Biochemist: Which surface of the target, a DUF6911 family protein from Pseudomonadota, does this minibinder cover?

Structural biologist: Its two helices lie across a face of strands bearing both greasy and charged side chains, and reach the surrounding loops and an N-terminal helix. Every structure and outcome here is predicted, with no binding measurements behind it.

Biochemist: The target sequence is MDTRIRMEEMIKNKKDGPTIFELSYLIKINDHSSKNIINPKINETRAALECAFENGGYVHLDIYSEDGFFLERLDMTSIGKKYRLVYLRFYCDYKEQLYEWWEPGDSPFRDFVRFGDDNWDARTVCSDISVAQDIFEELLTSGDLISGLLQMRSDWNPKP

The starting binder is SKEELREVSRMFIDMFEELFRQFRQARNELRLESDDDDEDLEEELEELREMFQEMFEELQDEYVEMVAELRKNR

Here is the predicted structure of the unmutated complex.
């Protein structure tokens, strides 16, 4: 109870106030360290996504309150021109904190696929970079994910 | 300071990410091993959710307390 009340009070003003975006990305083929950009431009974000998609790597778009409280992370991890998207909303109830992208429609389960060291439902792996580009752009420009969230499902409510 | 809060936030984000990764892998292992009975799978998933929910809430408590402490000292 105390934790929930404290969380609600902290959340009360977080999304309504100014926020800070941080783009972080690593390109697997390059020997260079990861790069961080505060309040990135749309073209910087699109370039990072394309580079990670083509070469392997990851891209994070993080949102903090103006005073540094963590709010959200949108994550793309890419291997072999395929990727997964994960969206974390720290301030929400636990059932709405963690989302992953699922292909559209009601396609039945077909297989798990190896992606890196892990096995994932094939329906959560995407090979169309424009999907990630649109979702990252929505979050960056509007500060919220509404259309993109319709393409995602909570980890607590995956497809059968 | 604002910089201190961001450093603390980054540390906790890393811990949250690892916890989320562990949850997803445990969930996926249960689904991979079980193709037969939806009711047995759902019960096991609910137990898994409850276990990780407690761990997430403990980590959230620590983060919220640290943020409150840093805000007091500004």
């Amino acid at each position: 109870m105390d934790t929930r009340i404290r969380m609600e009070e902290m959340i009360k003003n977080k999304k309504d106030g100014p926020t800070i975006f941080e783009l972080s990305y690593l390109i697997k083929i390059n020997d260079h360290s990861s790069k961080n950009i505060i309040n990135p431009k749309i073209n910087e974000t699109r370039a990072a996504l394309e580079c990670a998609f083509e070469n392997g790597g990851y891209v994070h778009l993080d949102i903090y309150s103006e005073d540094g409280f963590f709010l959200e992370r949108l994550d793309m991890t890419s291997i072999g021109k395929k990727y997964r998207l994960v969206y974390l909303r720290f301030y929400c109830d636990y059932k709405e904190q963690l989302y992953e992208w699922w292909e559209p429609g009601d396609s039945p389960f077909r297989d798990f696929v190896r992606f890196g060291d892990d096995n994932w439902d094939a329906r959560t792996v995407c090979s169309d970079i424009s999907v990630a580009q649109d979702i990252f752009e929505e979050l960056l420009t509007s500060g919220d994910l509404i259309s993109g969230l319709l393409q995602m499902r909570s980890d607590w409510n995956p497809k059968p | 300071s604002k910089e201190e809060l961001r450093e603390v936030s980054r540390m906790f984000i890393d811990m949250f990410e690892e916890l989320f990764r562990q949850f997803r892998q445990a969930r996926n292992e249960l689904r991979l091993e079980s193709d037969d009975d939806d009711e047995d799978l759902e019960e096991e998933l609910e137990e898994l959710r409850e276990m990780f929910q407690e761990m997430f809430e403990e980590l959230q408590d620590e983060y919220v307390e640290m943020v409150a402490e840093l805000r007091k000292n500004r």

What happens with S9W and R10H in the first helix and R71V in the second?

Structural biologist: That design underperforms the start in silico. Trp9 reaches more of the target's aromatic rings but gives up the serine's hydrogen bond to the target's Gly68 backbone. His10 and Val71 lose salt bridges to the target's Glu22 and Asp67. The added bulk apparently does not repay those polar losses.

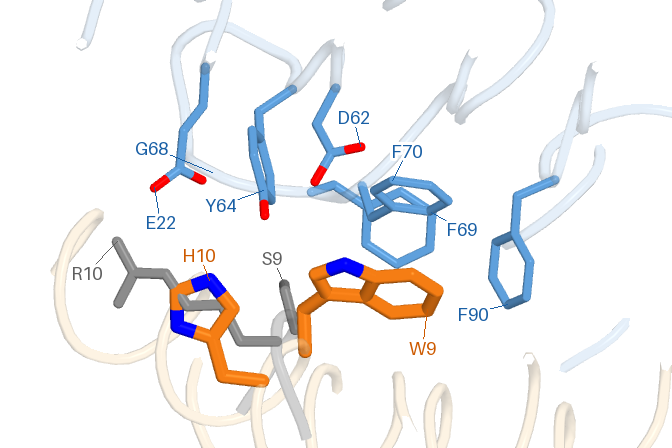
S9W and R10H near the target's Glu22, Tyr64 and Gly68, with old side chains gray, new ones orange and target residues blue. Throughout, dashed lines are the polar contacts of just the one model drawn; the text follows the consensus of the predictions, so the two can differ.

Biochemist: And R6E with E65N, one in each helix?

Structural biologist: Predicted binding is much weaker. Arg6 only grazes the target and Glu65 has no lasting contact, so direct contacts explain little. The binder's Arg10 does lose its bridge to the target's Glu22, perhaps because another acid nearby disturbs the pairing.

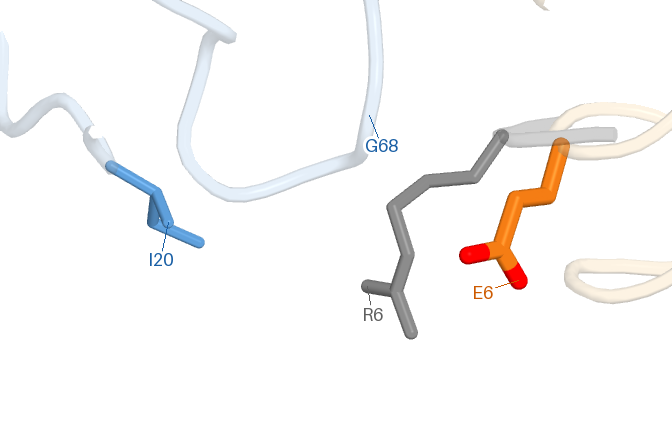
R6E beside the target's Ile20 and Gly68.

Biochemist: What about K2G, F16W and R71Y?

Structural biologist: They are predicted to be tolerated, with no real gain, so the start stays. Binder position 2 hardly engages either way. Trp16 keeps the target's Phe90 and adds its Leu88. Tyr71 trades a salt bridge for hydrogen bonds to the target's Asp67 and Lys14, and no longer sets a positive charge beside that lysine.

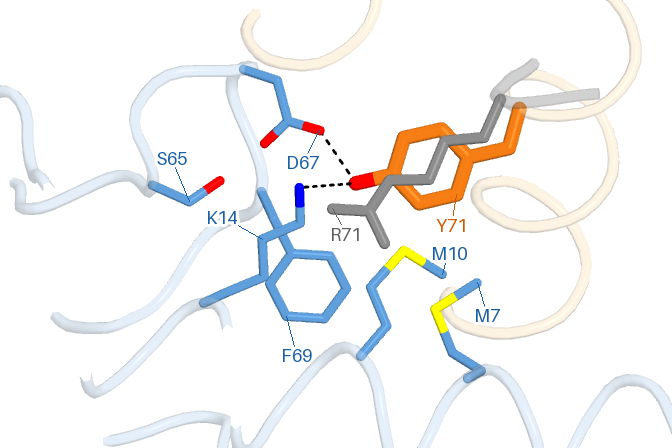
R71Y with the target's Lys14 and Asp67.

Biochemist: How do E17Q, D61N and Y63M fare?

Structural biologist: The design is inferior by the score. Gln17 swaps a salt bridge with the target's Arg73 for hydrogen bonds to Arg73 and Asp75, while Asn61 still rests on the target's Thr3. I suspect Met63, which loses the tyrosine's contacts with the target's Phe69 and Phe90 and its hydrogen bond to the Phe70 backbone.

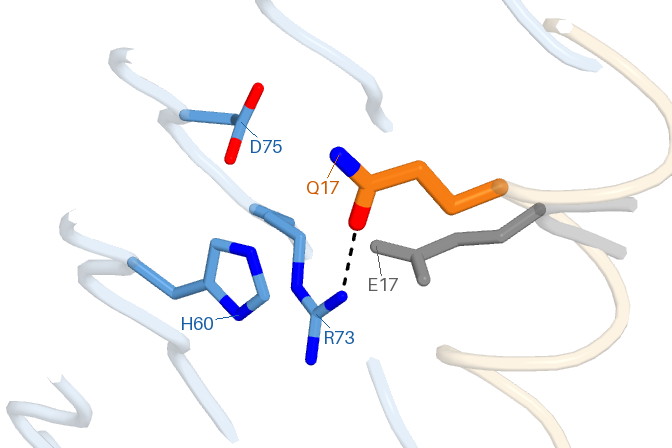
E17Q facing the target's Arg73 and Asp75.

Biochemist: What do I13V, R24K and Q53K do?

Structural biologist: Together they outperform the start in silico, giving the best design so far. Val13 still meets the target's Phe70 and Arg73, and Lys53 stays against its Tyr94. Arg24 sat close to the target's Arg84, whereas Lys24 avoids that repulsion and bridges Glu100 as well as Asp155. The binder's Phe16 also settles against the target's Leu88 and Leu98. No single swap can claim the gain.

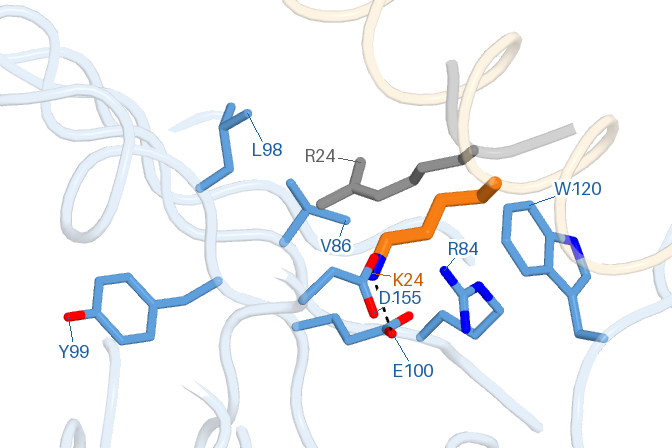
R24K among the target's Arg84, Glu100, Trp120 and Asp155.

Biochemist: On that new base, what about F16L, E17F and Q25Y, all in the first helix?

Structural biologist: They are predicted to be damaging. Leu16 leaves the target's Leu88 and Leu98 for Phe90. Phe17 gains hydrophobic contact but puts a ring against the target's charged Arg73 and Asp75. Tyr25 loses the glutamine's hold on the target's Trp120 and Asn119 backbone.

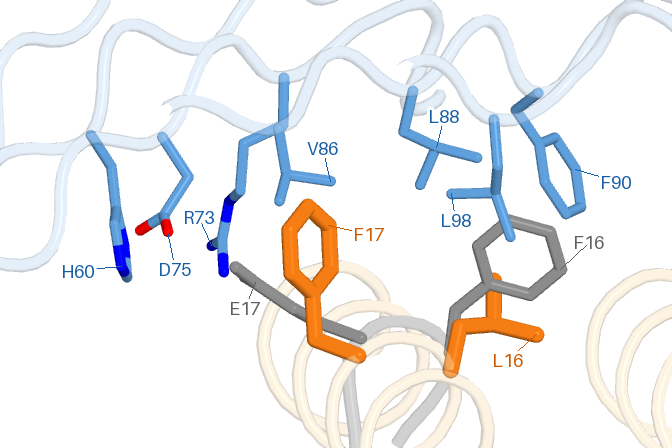
E17F and F16L near the target's Arg73, Asp75, Leu88 and Phe90.

Biochemist: And V13E, R49Y and Y63V?

Structural biologist: That design is far inferior by the score, and cannot be placed reliably on the target. New contacts are therefore unknown. Previously, Val13 lay against the target's Phe70, Arg49 against Trp156, and Tyr63 against Phe69 and Phe90. A charge in the first site or a small side chain in the last could plausibly spoil the fit.

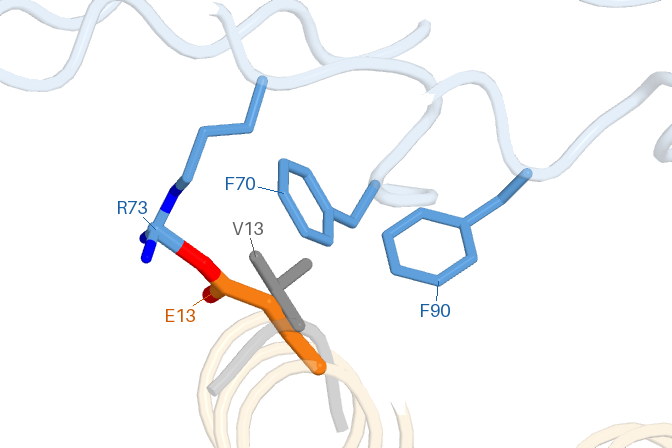
V13E by the target's Phe70, Arg73 and Phe90.

Biochemist: What comes of E17L, F20Y and F23Y, midway along the first helix?

Structural biologist: Predicted binding is essentially unchanged, and they are not kept. Leu17 gives up both the bridge to the target's Arg73 and the repulsion from its Asp75, which may cancel. Tyr20 stays on the target's Val86 and Leu98 and hydrogen bonds to Glu100. Tyr23 retains the target's Trp156 and adds a hydrogen bond to Asp155.

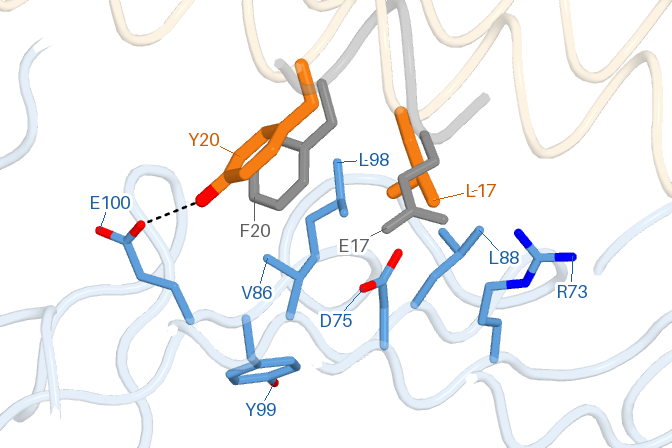
F20Y and E17L with the target's Arg73, Val86, Leu98 and Glu100.

Biochemist: How about K24M, R27L and A68T?

Structural biologist: The design draws level by the score, so it is not carried forward. Met24 and Leu27 surrender salt bridges to the target's Glu100 and Asp155 but still touch Trp120 and Asp155, respectively. Thr68 just brushes the target's Met10. The binder's Arg31 picks up a bridge to Asp155, which may compensate.

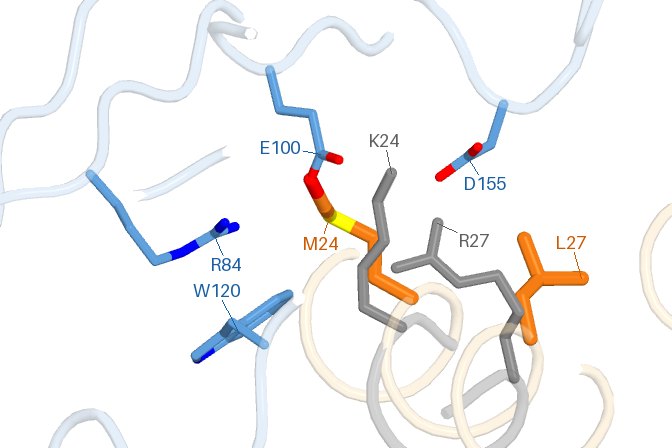
K24M and R27L near the target's Glu100, Trp120 and Asp155.

Biochemist: What about R6K and F23R?

Structural biologist: That pair underperforms badly in silico. Lys6 remains on the target's Tyr64 and gains a bridge to Glu22. Arg23 remains on the target's Trp156 and gains one to Asp155. Those contacts don't explain the drop, though the binder's Glu17 and Phe20 lose some packing. Position 23 may prefer an uncharged side chain.

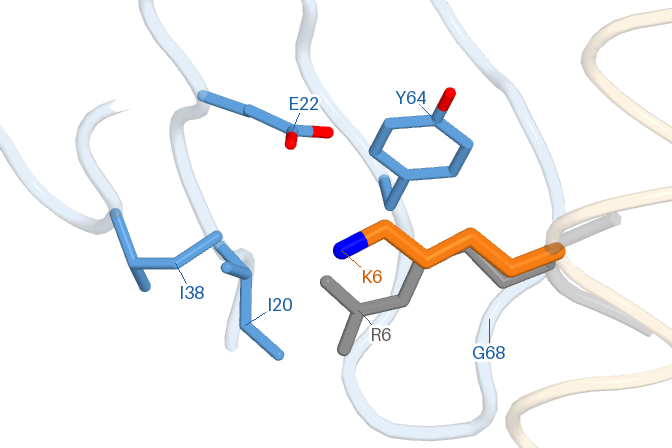
R6K beside the target's Glu22 and Tyr64.

Biochemist: And F16W and F20L, with V64D in the second helix?

Structural biologist: They are predicted to be very damaging. Phe20 spanned the target's Val86, Leu88, Leu98 and Tyr99, but Leu20 reaches only Leu98. Asp64 leaves the target's greasy Met7 and hydrogen bonds to its Tyr91. Trp16 keeps only the target's Leu88, but was tolerated earlier, so I suspect the other swaps more.

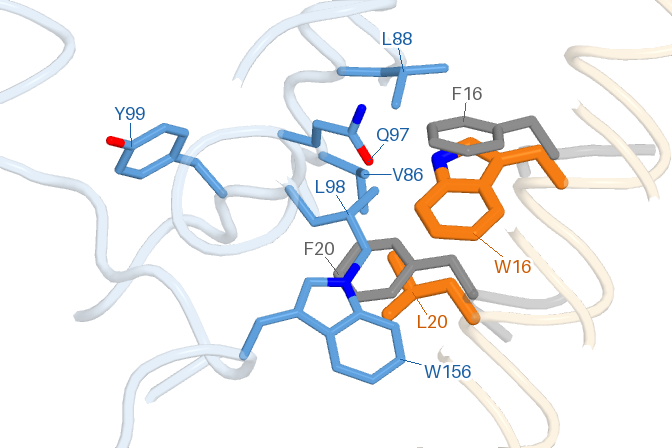
F16W and F20L over the target's Val86, Leu88 and Leu98.

Biochemist: What do R10Q, F23Y and Q60A give?

Structural biologist: A far inferior design by the score, with no trustworthy binding arrangement. Gln10 cannot form the arginine's salt bridge to the target's Glu22. Ala60 cannot supply the glutamine's hydrogen bond to the target's Phe90 backbone, and offers Met7 less surface. Tyr23 was tolerated before, making it the less likely cause.

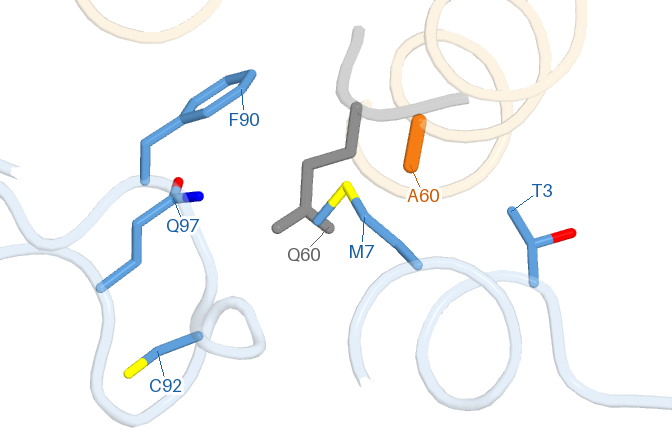
Q60A near the target's Met7 and Phe90.

Biochemist: How do R10W, F16S and K24I compare?

Structural biologist: Predicted binding is far weaker. The bridge from binder position 10 to the target's Glu22 goes again. Ser16 is small and polar, and scarcely reaches the target's Leu88. Ile24 keeps the target's Trp120 without the salt bridges, much as the tolerated methionine did, which points toward the other swaps.

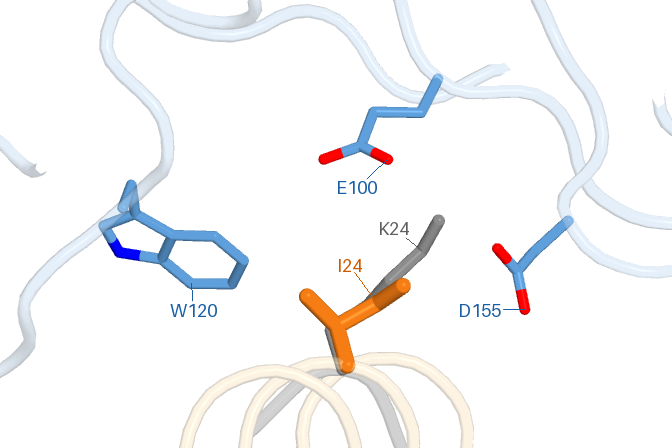
K24I with the target's Glu100, Trp120 and Asp155.

Biochemist: And F23M with F52V, one from each helix?

Structural biologist: The design performs about equally in silico and is set aside. Met23 lets go of the target's Asp155 but holds Trp156, and Val52 contacts that tryptophan more than the phenylalanine did. Nonpolar cover seems to suffice here, even without a ring.

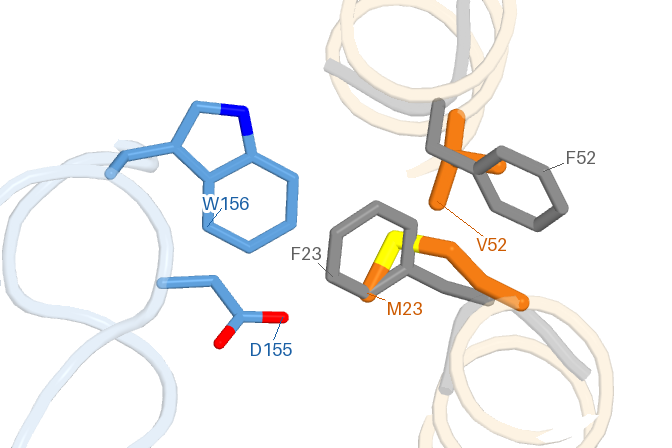
F23M and F52V by the target's Asp155 and Trp156.

Biochemist: What if F52V comes with K2R and R6F?

Structural biologist: Then predicted binding is weaker. Arg2 adds a hydrogen bond to the target's Glu66 backbone, Phe6 touches its Gly68 as well as Tyr64, and Val52 again meets Trp156. However, the binder's Phe16, Glu17 and Phe20 all lose packing, so gains near the tip may come at the center's expense.

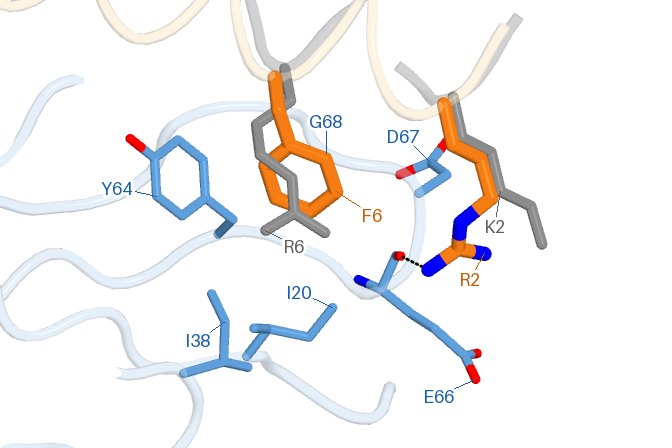
R6F and K2R near the target's Tyr64, Glu66 and Gly68.

Biochemist: What about K53L, F56I and V64N, along the second helix?

Structural biologist: That design underperforms in silico. Leu53 keeps the target's Tyr94 and adds Trp156, but Ile56 loses the phenylalanine's reach to Leu98 and Trp156. Polar Asn64 only skims the target's Met7, where valine sat snugly. Lost hydrophobic contact is the likely cost.

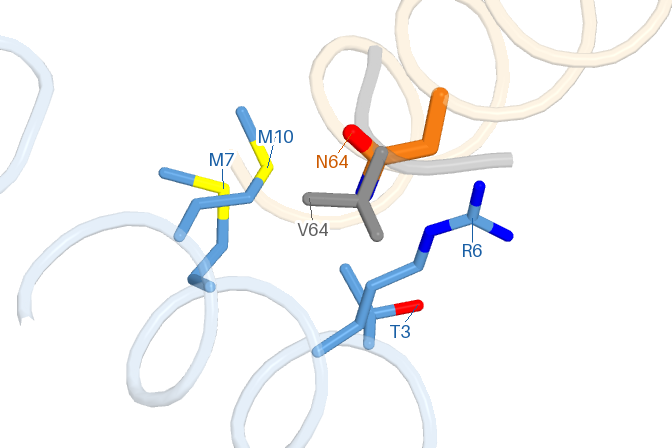
V64N facing the target's Thr3, Met7 and Met10.

Biochemist: And L5M with Q25K, in the first helix?

Structural biologist: They are predicted to be advantageous, and this becomes the best design so far. Met5 lies against the target's Gly68 as leucine did. Lys25 exchanges the glutamine's contacts with the target's Trp120 and Asn119 for a salt bridge to Asp118. That charge match may help, although the swaps are not separated and the binder's Lys24 loses its bridge to the target's Glu100.

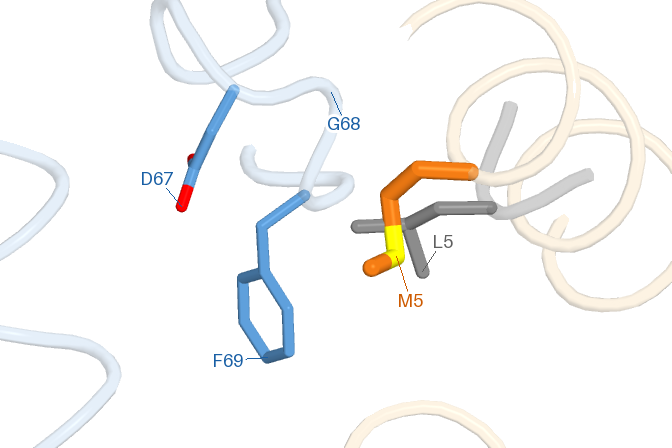
L5M beside the target's Asp67, Gly68 and Phe69.

Biochemist: From there, what do S9E, E17G and R71K do?

Structural biologist: The design underperforms by a wide margin in silico. Glu9 hydrogen bonds to the target's Phe70 backbone but loses the serine's close fit with Tyr64 and Gly68. Gly17 makes no lasting contact and may destabilize the helix. Lys71 keeps the bridge to the target's Asp67, so it looks the mildest swap.

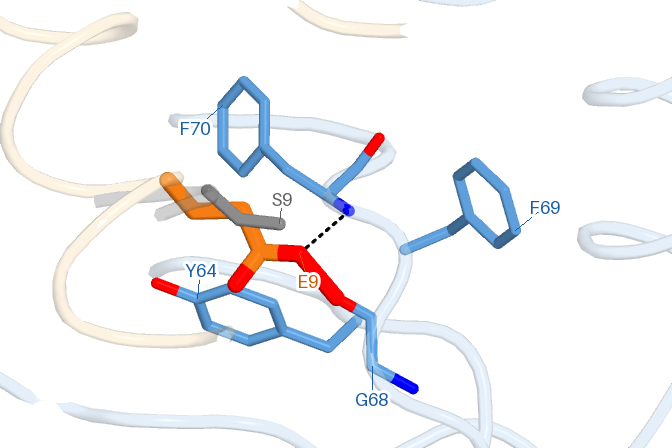
S9E near the target's Tyr64, Gly68 and Phe70.

Biochemist: How about F56W, V64I and A68E, in the second helix?

Structural biologist: That design is superior by the score, and the swaps are kept. Trp56 holds the target's Leu98, trades Trp156 for Tyr94, and hydrogen bonds to Gln97, while the binder's Phe20 and Phe52 take up Trp156. Ile64 keeps the target's Met7 and trades Met10 for Phe69. Glu68 bridges to the target's Arg6, where alanine had no stable contact. Any of these could contribute.

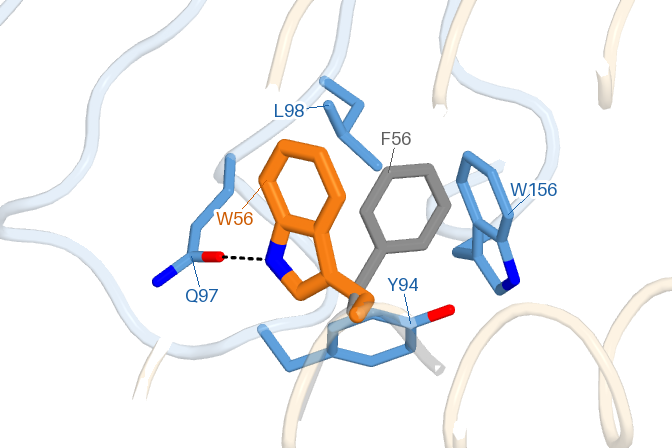
F56W among the target's Tyr94, Gln97, Leu98 and Trp156.

Biochemist: Which design is best overall?

Structural biologist: That last one, which far outperforms the start in silico and has a confidently predicted interface. It carries L5M, I13V, R24K, Q25K, Q53K, F56W, V64I and A68E.

Its sequence is SKEEMREVSRMFVDMFEELFRQFKKARNELRLESDDDDEDLEEELEELREMFKEMWEELQDEYIEMVEELRKNR

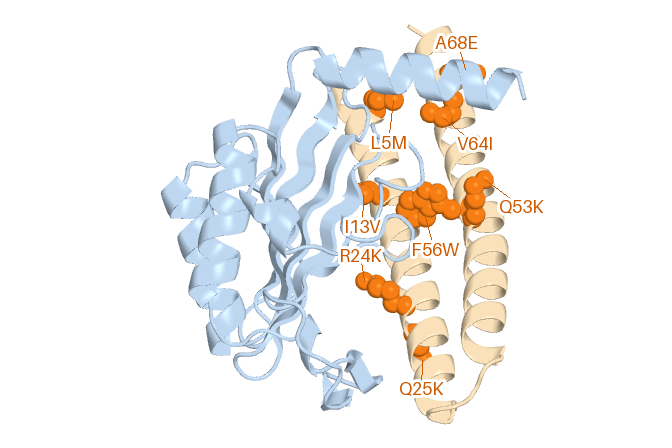
The whole final complex, with the target pale blue, the binder pale orange and side chains that differ from the start as orange spheres.

Biochemist: So what does this target want from a binder?

Structural biologist: Since swaps came in groups, the lessons for each position are inferences. The predictions favor aromatic side chains at binder positions 16, 20 and 56, over the target's Leu88, Phe90 and Leu98, and Tyr63 against its Phe69 and Phe90. They favor modest hydrophobic residues at 13 and 64, and an uncharged, largely nonpolar one at 23 against the target's Trp156.

Around that core, they favor keeping the binder's Ser9 and Gln60, Arg6 by the target's Tyr64, and Arg10 paired with its Glu22. Lysine at 25 and glutamate at 68 suit the target's Asp118 and Arg6. Binder positions 24, 27 and 71 appear more forgiving.

The predictions argue against shrinking the central aromatics, putting polar or charged groups at 13 or 64, a charge at 23, or glycine at 17, and against adding peripheral contacts that loosen the hydrophobic center.